# Shaping a nanobody against an IS66 zinc-finger domain

The starting design was a nanobody that met its target with all three CDR loops and part of its framework. That target was a transposase IS66 zinc-finger binding domain-containing protein from Alphaproteobacteria, possibly just one domain of it. Every structure and binding outcome here was computed, not measured.

Target sequence: MAANYNRPKPIDPIWYRQGCYLRIYCACGRRVVAPLGDFARSRRISFDTRIYELIARLRCSQCRRKPYADVSRNRSGN

Starting nanobody: EVQLVESGGGLVQAGGSLRLSCVASGITLSNNILAWYRQPPGNERDWVATIRNSETAYADSVKGRFTVSRDNAKNTLYLQMNSLEPEDTATYYCWDHNNSIWGQGTLVTVSS

Here is the predicted structure of the unmutated complex.
Amino acid sequence: MAANYNRPKPIDPIWYRQGCYLRIYCACGRRVVAPLGDFARSRRISFDTRIYELIARLRCSQCRRKPYADVSRNRSGN
Amino acid sequence: EVQLVESGGGLVQAGGSLRLSCVASGITLSNNILAWYRQPPGNERDWVATIRNSETAYADSVKGRFTVSRDNAKNTLYLQMNSLEPEDTATYYCWDHNNSIWGQGTLVTVSS
């Protein structure tokens, strides 16, 4: 992992990015924005899981489609 | 019995330092993913720092000022807090991911 990057990367494990925000947007209009650590803890996801692995598993509970999702340093997307 | 007990909080002037301790009993902290969180008065609990083996991570707001460490022989997690600011005022909690357990917290108050 490059030491000079502040932005979360898909290969980062959850434990390294607990304070970042998981942002989930579905075509049906459903939105979830939550601290990554809180989300993973509530779902009993191992903190060694990489961000891309977590995102690949996401499905919208409302419409069952694969949502758009990312992890950012703050709630608004940076 | 299984518990995490934080200590070392108190009142300190801005610019000062404190070292927090989190002593585990009934579980072993070695090889665990351990973290410090803090809850400012009237606000949500925020992540501060994590240690996993020899690897560490810090929230942007504390990077360069706080250092997380672990002493496996004493079964204790530490948080060294330097250059404290009034915005660091919070109850500080330790958390062990592997055992899904929180400590009860220790209050840090930083006055200007």

Residues are numbered sequentially along each chain, without an antibody numbering scheme. The binder's I33 in CDR1 and T50, R52 and E55 in CDR2 gathered around the target's helical W15, with binder A57 against target Y16. In CDR3, W95 and H97 covered target F47. Framework residues Y37, W47 and W102 met target Q18, G19 and R41 between them, while framework E44 and D60 formed salt bridges to target R75 and R73.

Each mutant was built from the incumbent, the best design up to that point, and compared with it.

## The loops around target W15

The first mutant, T56F in CDR2, was predicted to bind more tightly. Both the threonine and the phenylalanine only grazed target W15 and Y16, so the contacts did not explain the gain. F56 was carried forward.

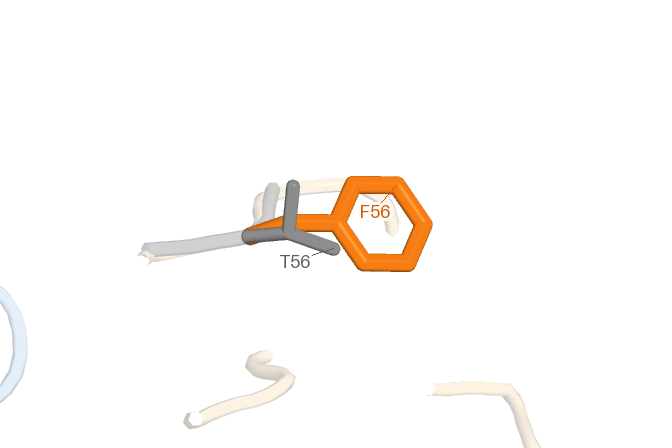
T56F, with no target residue near enough to draw; close-ups show the old side chain in gray, the new one in orange and target residues in blue. Dashes in these pictures mark polar contacts in a single prediction; the text counts only contacts that most of the models share.

With I33Y in CDR1, the modelled interface deteriorated sharply. The isoleucine had nestled against target W15 and F47, whereas the tyrosine mutant could not be placed reliably. A long ring with a polar tip may have been too much for that spot, and I33 stayed.

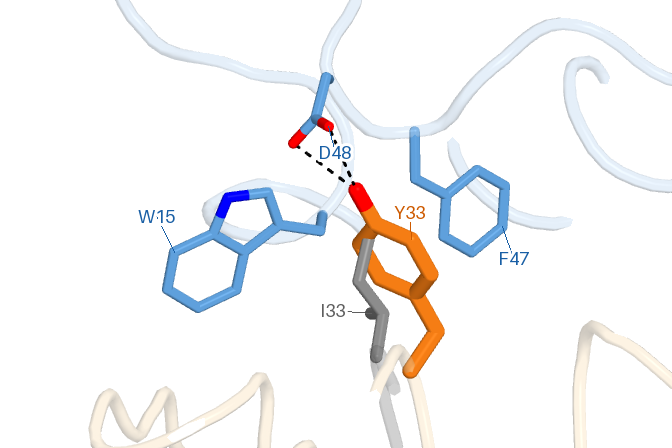
I33Y beside target W15, F47 and D48.

T50D and A57P, both in CDR2, were together predicted to bind far more weakly. Binder T50 had touched target W15 and hydrogen-bonded to target Q18, while A57 lay against target Y16. No convincing complex emerged. A charge beside the tryptophan or a proline constraining the backbone could each have been responsible.

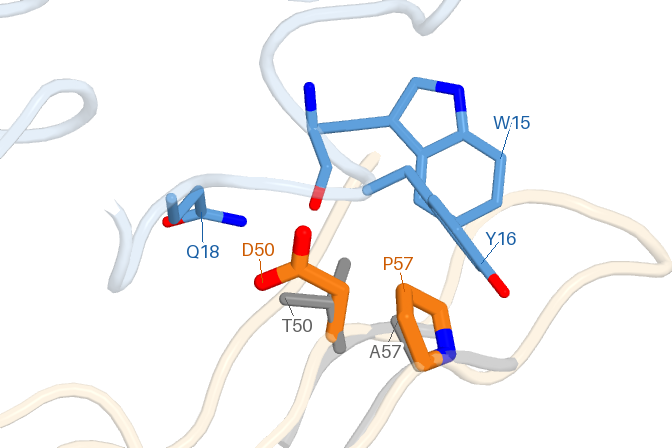
T50D and A57P overlaid on the incumbent's pose, with target W15, Y16 and Q18.

Pairing R52K with H97F in CDR3 made the modelled interface much worse and left the binding position uncertain. Binder R52 had leaned on target W15 and formed a salt bridge with target D48. H97 had touched target S46 and F47, hydrogen-bonding to the latter's backbone. Lysine keeps the positive charge, but a phenylalanine side chain cannot make that hydrogen bond.

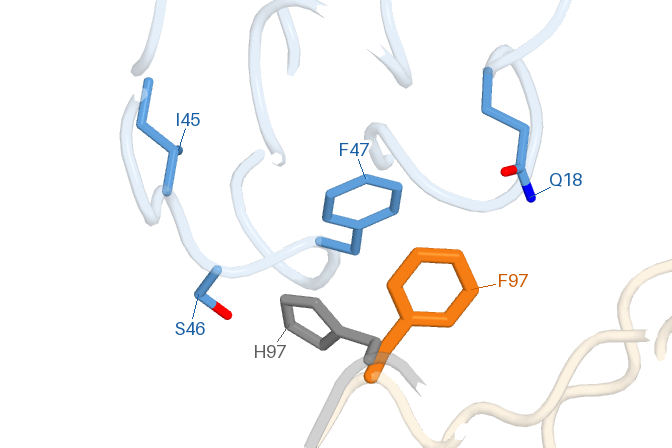
H97F among target Q18, I45, S46 and F47.

The mutant carrying R52S and F56K was predicted to bind much more weakly, with no dependable placement. Serine has neither the reach nor the charge that arginine had offered target D48, and lysine put a charge where the peripheral ring had been. Their effects could not be separated.

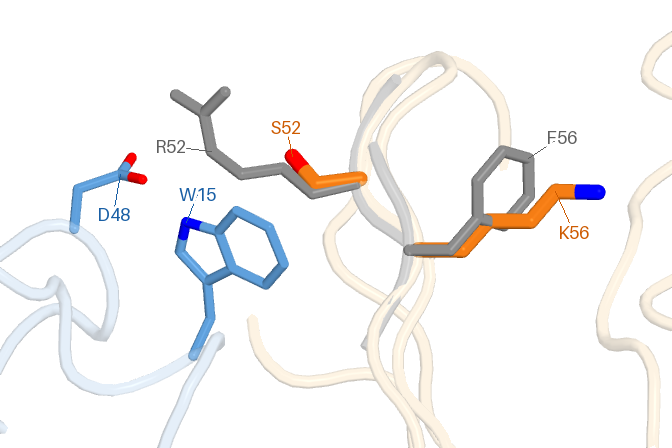
R52S and F56K overlaid on the incumbent's pose, near target W15 and D48.

The modelled interface also deteriorated badly with T50V and F56L, and the nanobody found no clear seat. Valine is nearly threonine's shape but lacks its hydroxyl, so losing the hydrogen bond to target Q18 was one plausible cause. Losing the aromatic ring at binder position 56 was another.

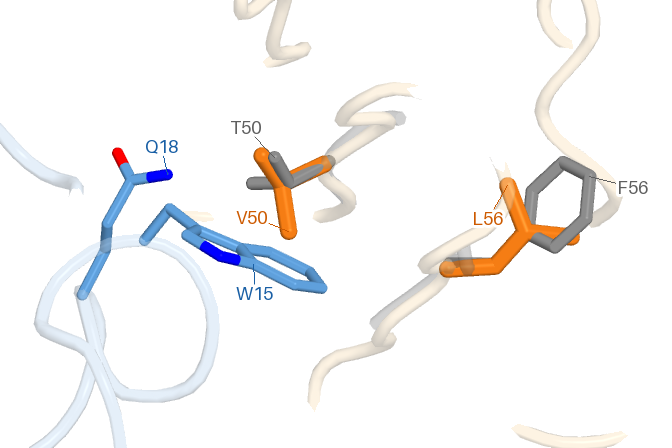
T50V and F56L overlaid on the incumbent's pose, with target W15 and Q18.

For R52N with F56V, the prediction was far weaker binding. Asparagine is polar but short and neutral, so it could not reproduce the salt bridge to target D48, while valine shrank the side chain at the rim. Again, no arrangement of the two proteins was trustworthy.

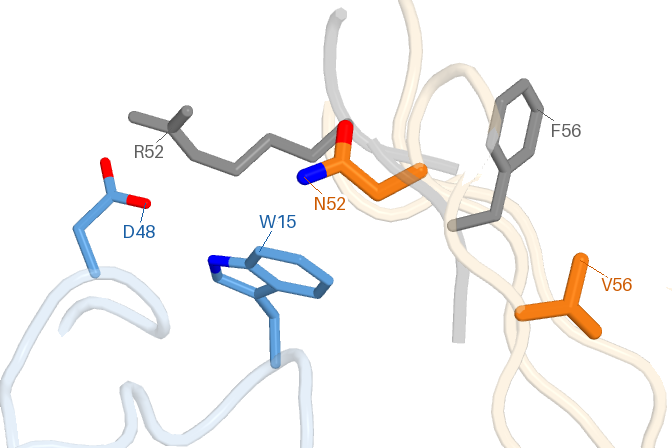
R52N and F56V near target W15 and D48.

Combining R52K with F56I caused another large deterioration in the modelled interface. This time the contacts could be read: binder K52 still rested on target W15 and paired with target D48, whereas I56 lost even the light touch F56 had made. That cast suspicion on the isoleucine without isolating it. The T56F design remained the incumbent.

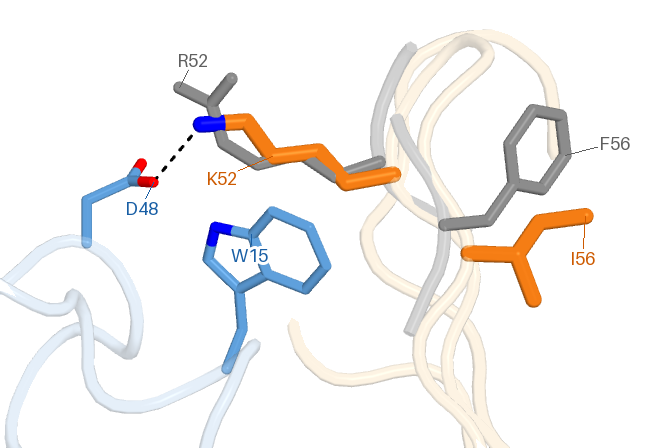
R52K and F56I near target W15 and D48.

## CDR3 and the surface around target Q18

T50V with H97D was predicted to bind far more weakly, and its placement was unresolved. The swaps removed the hydroxyl facing target Q18 and the ring that had bonded to the backbone of target F47. Aspartate, being negative, may also have been a poor partner for a backbone carbonyl or an aromatic face.

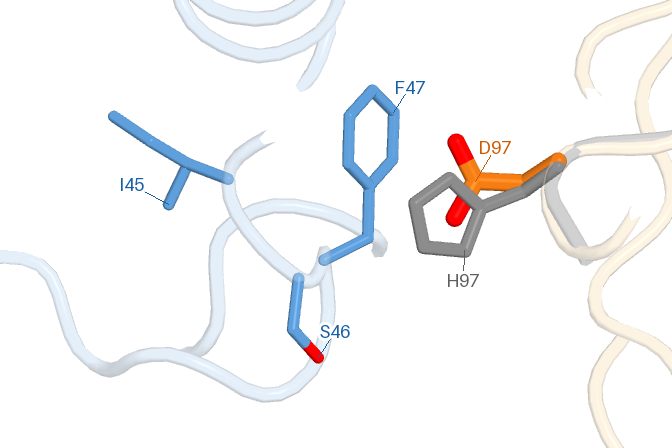
H97D overlaid on the incumbent's pose, beside target I45, S46 and F47.

The neighboring swaps F56V and A57I left the modelled interface much poorer. Binder A57 had met target Y16 with just a methyl group, so a branched isoleucine might have crowded it. However, the ring at position 56 disappeared too, and there was no credible complex to inspect.

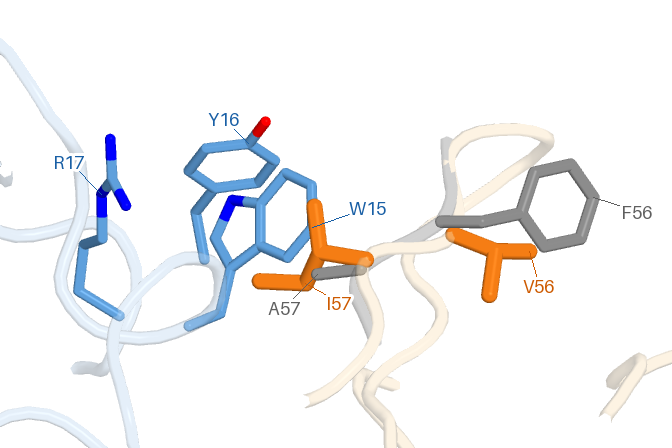
F56V and A57I overlaid on the incumbent's pose, with target W15, Y16 and R17.

Much weaker binding was predicted for A57T with H97F, which also lacked a well-defined position on the target. Threonine added bulk where alanine had met target Y16, and phenylalanine again removed the hydrogen-bonding ability of binder residue 97. Either could have mattered.

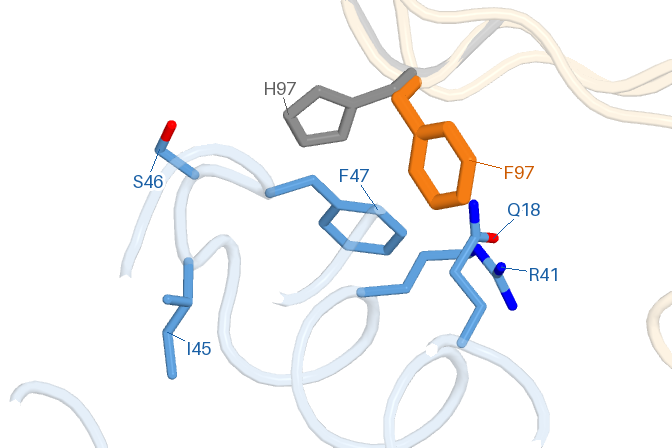
H97F overlaid on the incumbent's pose, among target Q18, R41, I45, S46 and F47.

With W95E and H97Q, both in CDR3, the modelled interface improved. Binder W95 had lain against target R41 and F47; the glutamate instead formed a salt bridge with R41. Q97 gave up histidine's contact with target S46 and its backbone hydrogen bond, but stayed against F47 and hydrogen-bonded to target Q18. Framework Y37 also settled against Q18.

Trading two rings for flexible polar side chains apparently suited this patch, where an arginine and a glutamine offered partners. Neither swap could take sole credit, and both joined F56 in the new incumbent.

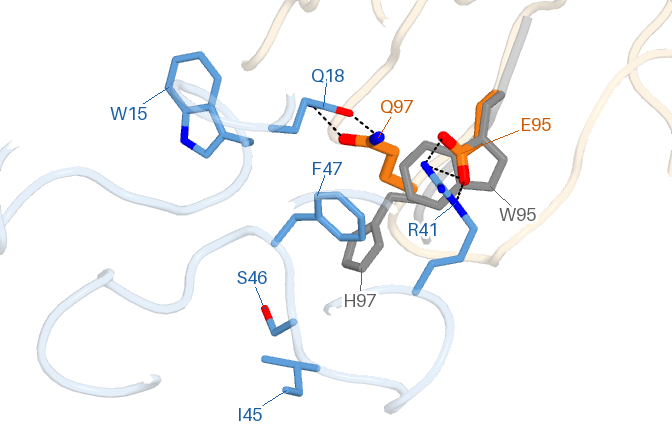
W95E and H97Q with target W15, Q18, R41, I45, S46 and F47.

A mutant with T50D and Q97L was predicted to bind far more weakly and could not be positioned with confidence. Both original residues had hydrogen-bonded to target Q18. Leucine cannot do so, and aspartate changes both charge and geometry, so that shared partner may have been left poorly satisfied.

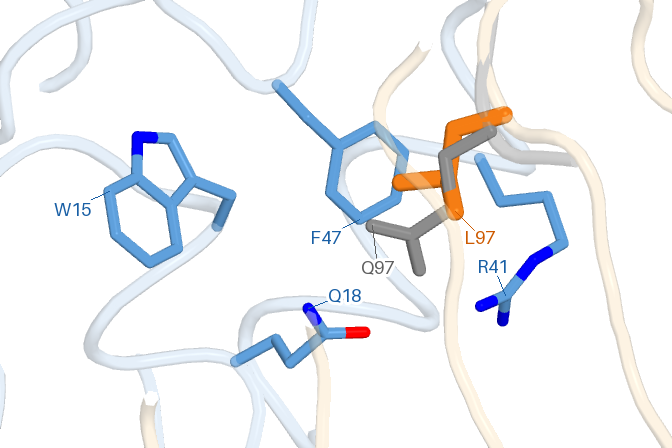
Q97L overlaid on the incumbent's pose, with target W15, Q18, R41 and F47.

Introducing I33Y and A35Y in CDR1 severely degraded the modelled interface, leaving no reliable fit. Binder I33 had contacted target W15 and F47, while A35 only brushed target Q18. Two tyrosines plausibly overfilled the space, though I33Y alone had already been enough to disrupt an earlier incumbent.

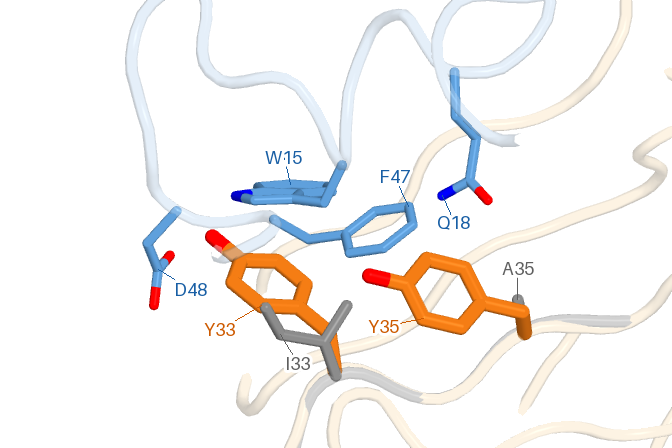
I33Y and A35Y overlaid on the incumbent's pose, with target W15, Q18, F47 and D48.

## The sites facing target W15 and R41

R52K with E55L in CDR2 was predicted to bind more tightly. Binder K52 preserved arginine's contact with target W15 and its salt bridge to target D48. L55 touched W15 just as glutamate had, but a hydrocarbon side chain probably suited the indole ring better than an acid did.

Both swaps entered the incumbent. Lysine was evidently acceptable here, which suggested that the earlier R52K mutants had suffered from their partner swaps, although the background had since changed.

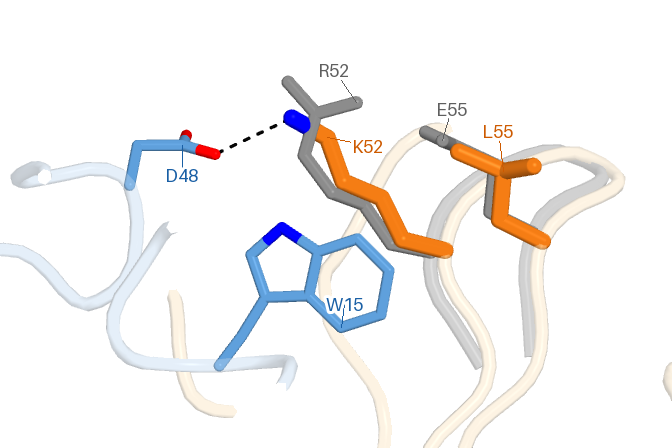
R52K and E55L beside target W15 and D48.

The modelled interface deteriorated greatly with L55F and E95I. Binder F55 still met target W15, and I95 touched target R41 but could not form a salt bridge. Contacts appeared elsewhere: binder Y37 leaned against R41, Q97 hydrogen-bonded to it, and E44 paired with target R75. These apparently did not make up for the lost charge pairing or any misfit of the larger ring.

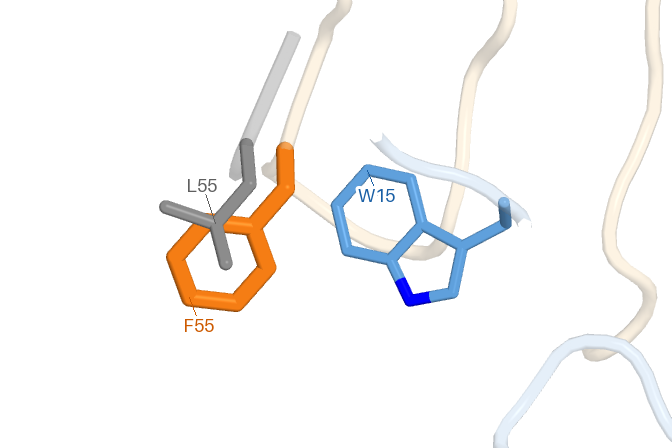
L55F next to target W15.

L55K with E95S was likewise predicted to bind much more weakly. The lysine stayed against target W15, but serine made no consistent contact with the target, and binder Y37 no longer rested against target Q18. Losing the salt bridge to target R41 was a likely contributor, though the new charge at position 55 may also have hurt.

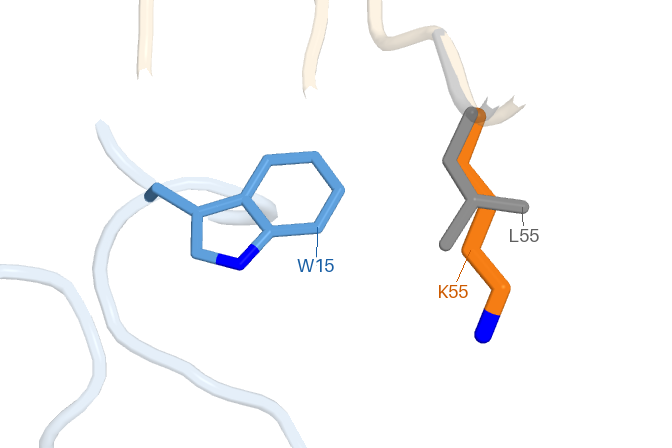
L55K next to target W15.

Under F56R and Q97W, the modelled interface worsened drastically and the binding geometry became unclear. Binder F56 had only skimmed target Y16, while Q97 had hydrogen-bonded to target Q18 and touched target F47. Tryptophan may have been too bulky for glutamine's role, but the arginine could not be ruled out.

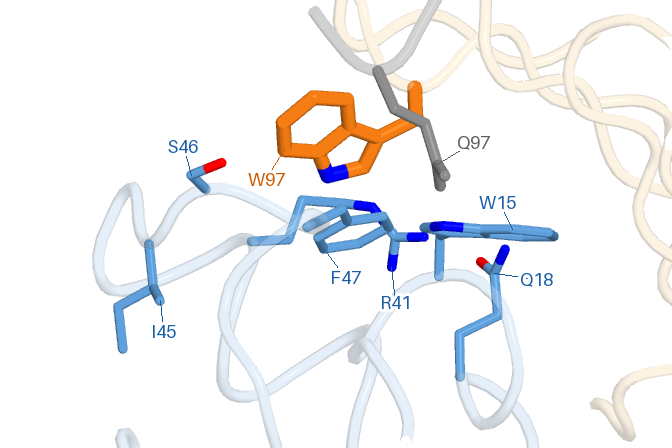
Q97W among target W15, Q18, R41, I45, S46 and F47.

The K52P and E95D mutant was predicted to bind far more weakly, without a believable complex. Proline removed the charge facing target D48 and could have distorted CDR2. Aspartate kept the charge facing target R41, but with less reach. Neither swap was retained.

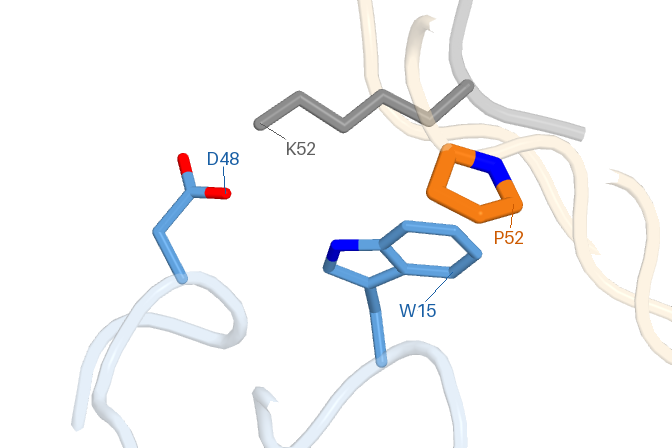
K52P overlaid on the incumbent's pose, near target W15 and D48.

## What this target wants from a binder

The best design overall carried R52K, E55L, T56F, W95E and H97Q. It was predicted to bind far more tightly than the starting nanobody, with a confidently modelled interface.

Final nanobody: EVQLVESGGGLVQAGGSLRLSCVASGITLSNNILAWYRQPPGNERDWVATIKNSLFAYADSVKGRFTVSRDNAKNTLYLQMNSLEPEDTATYYCEDQNNSIWGQGTLVTVSS

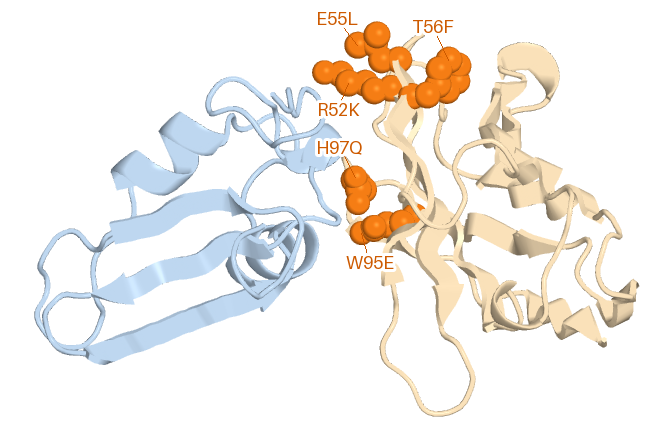
The whole final complex, with the target in pale blue, the binder in pale orange and side chains that differ from the start as orange spheres.

The predictions favored surrounding target W15 with modest side chains: isoleucine at binder position 33, threonine at 50 and leucine at 55. Beside them, they favored a long, positive residue at 52 to reach target D48, alanine at 57 against target Y16, and phenylalanine at 56, whose benefit remained unexplained.

Around target Q18 and R41, the models preferred polar partners: glutamate at binder position 95 for the salt bridge, and T50 and Q97 for hydrogen bonds to Q18, with Q97 also covering target F47. Framework Y37, W47 and W102 supported this surface but were never varied.

The clearest thing to avoid was tyrosine at binder position 33. With less certainty, because those swaps came in pairs, the predictions also argued against enlarging A57, replacing T50 or F56, putting hydrophobic residues or aspartate at 97, and removing the charge at 52 or 95.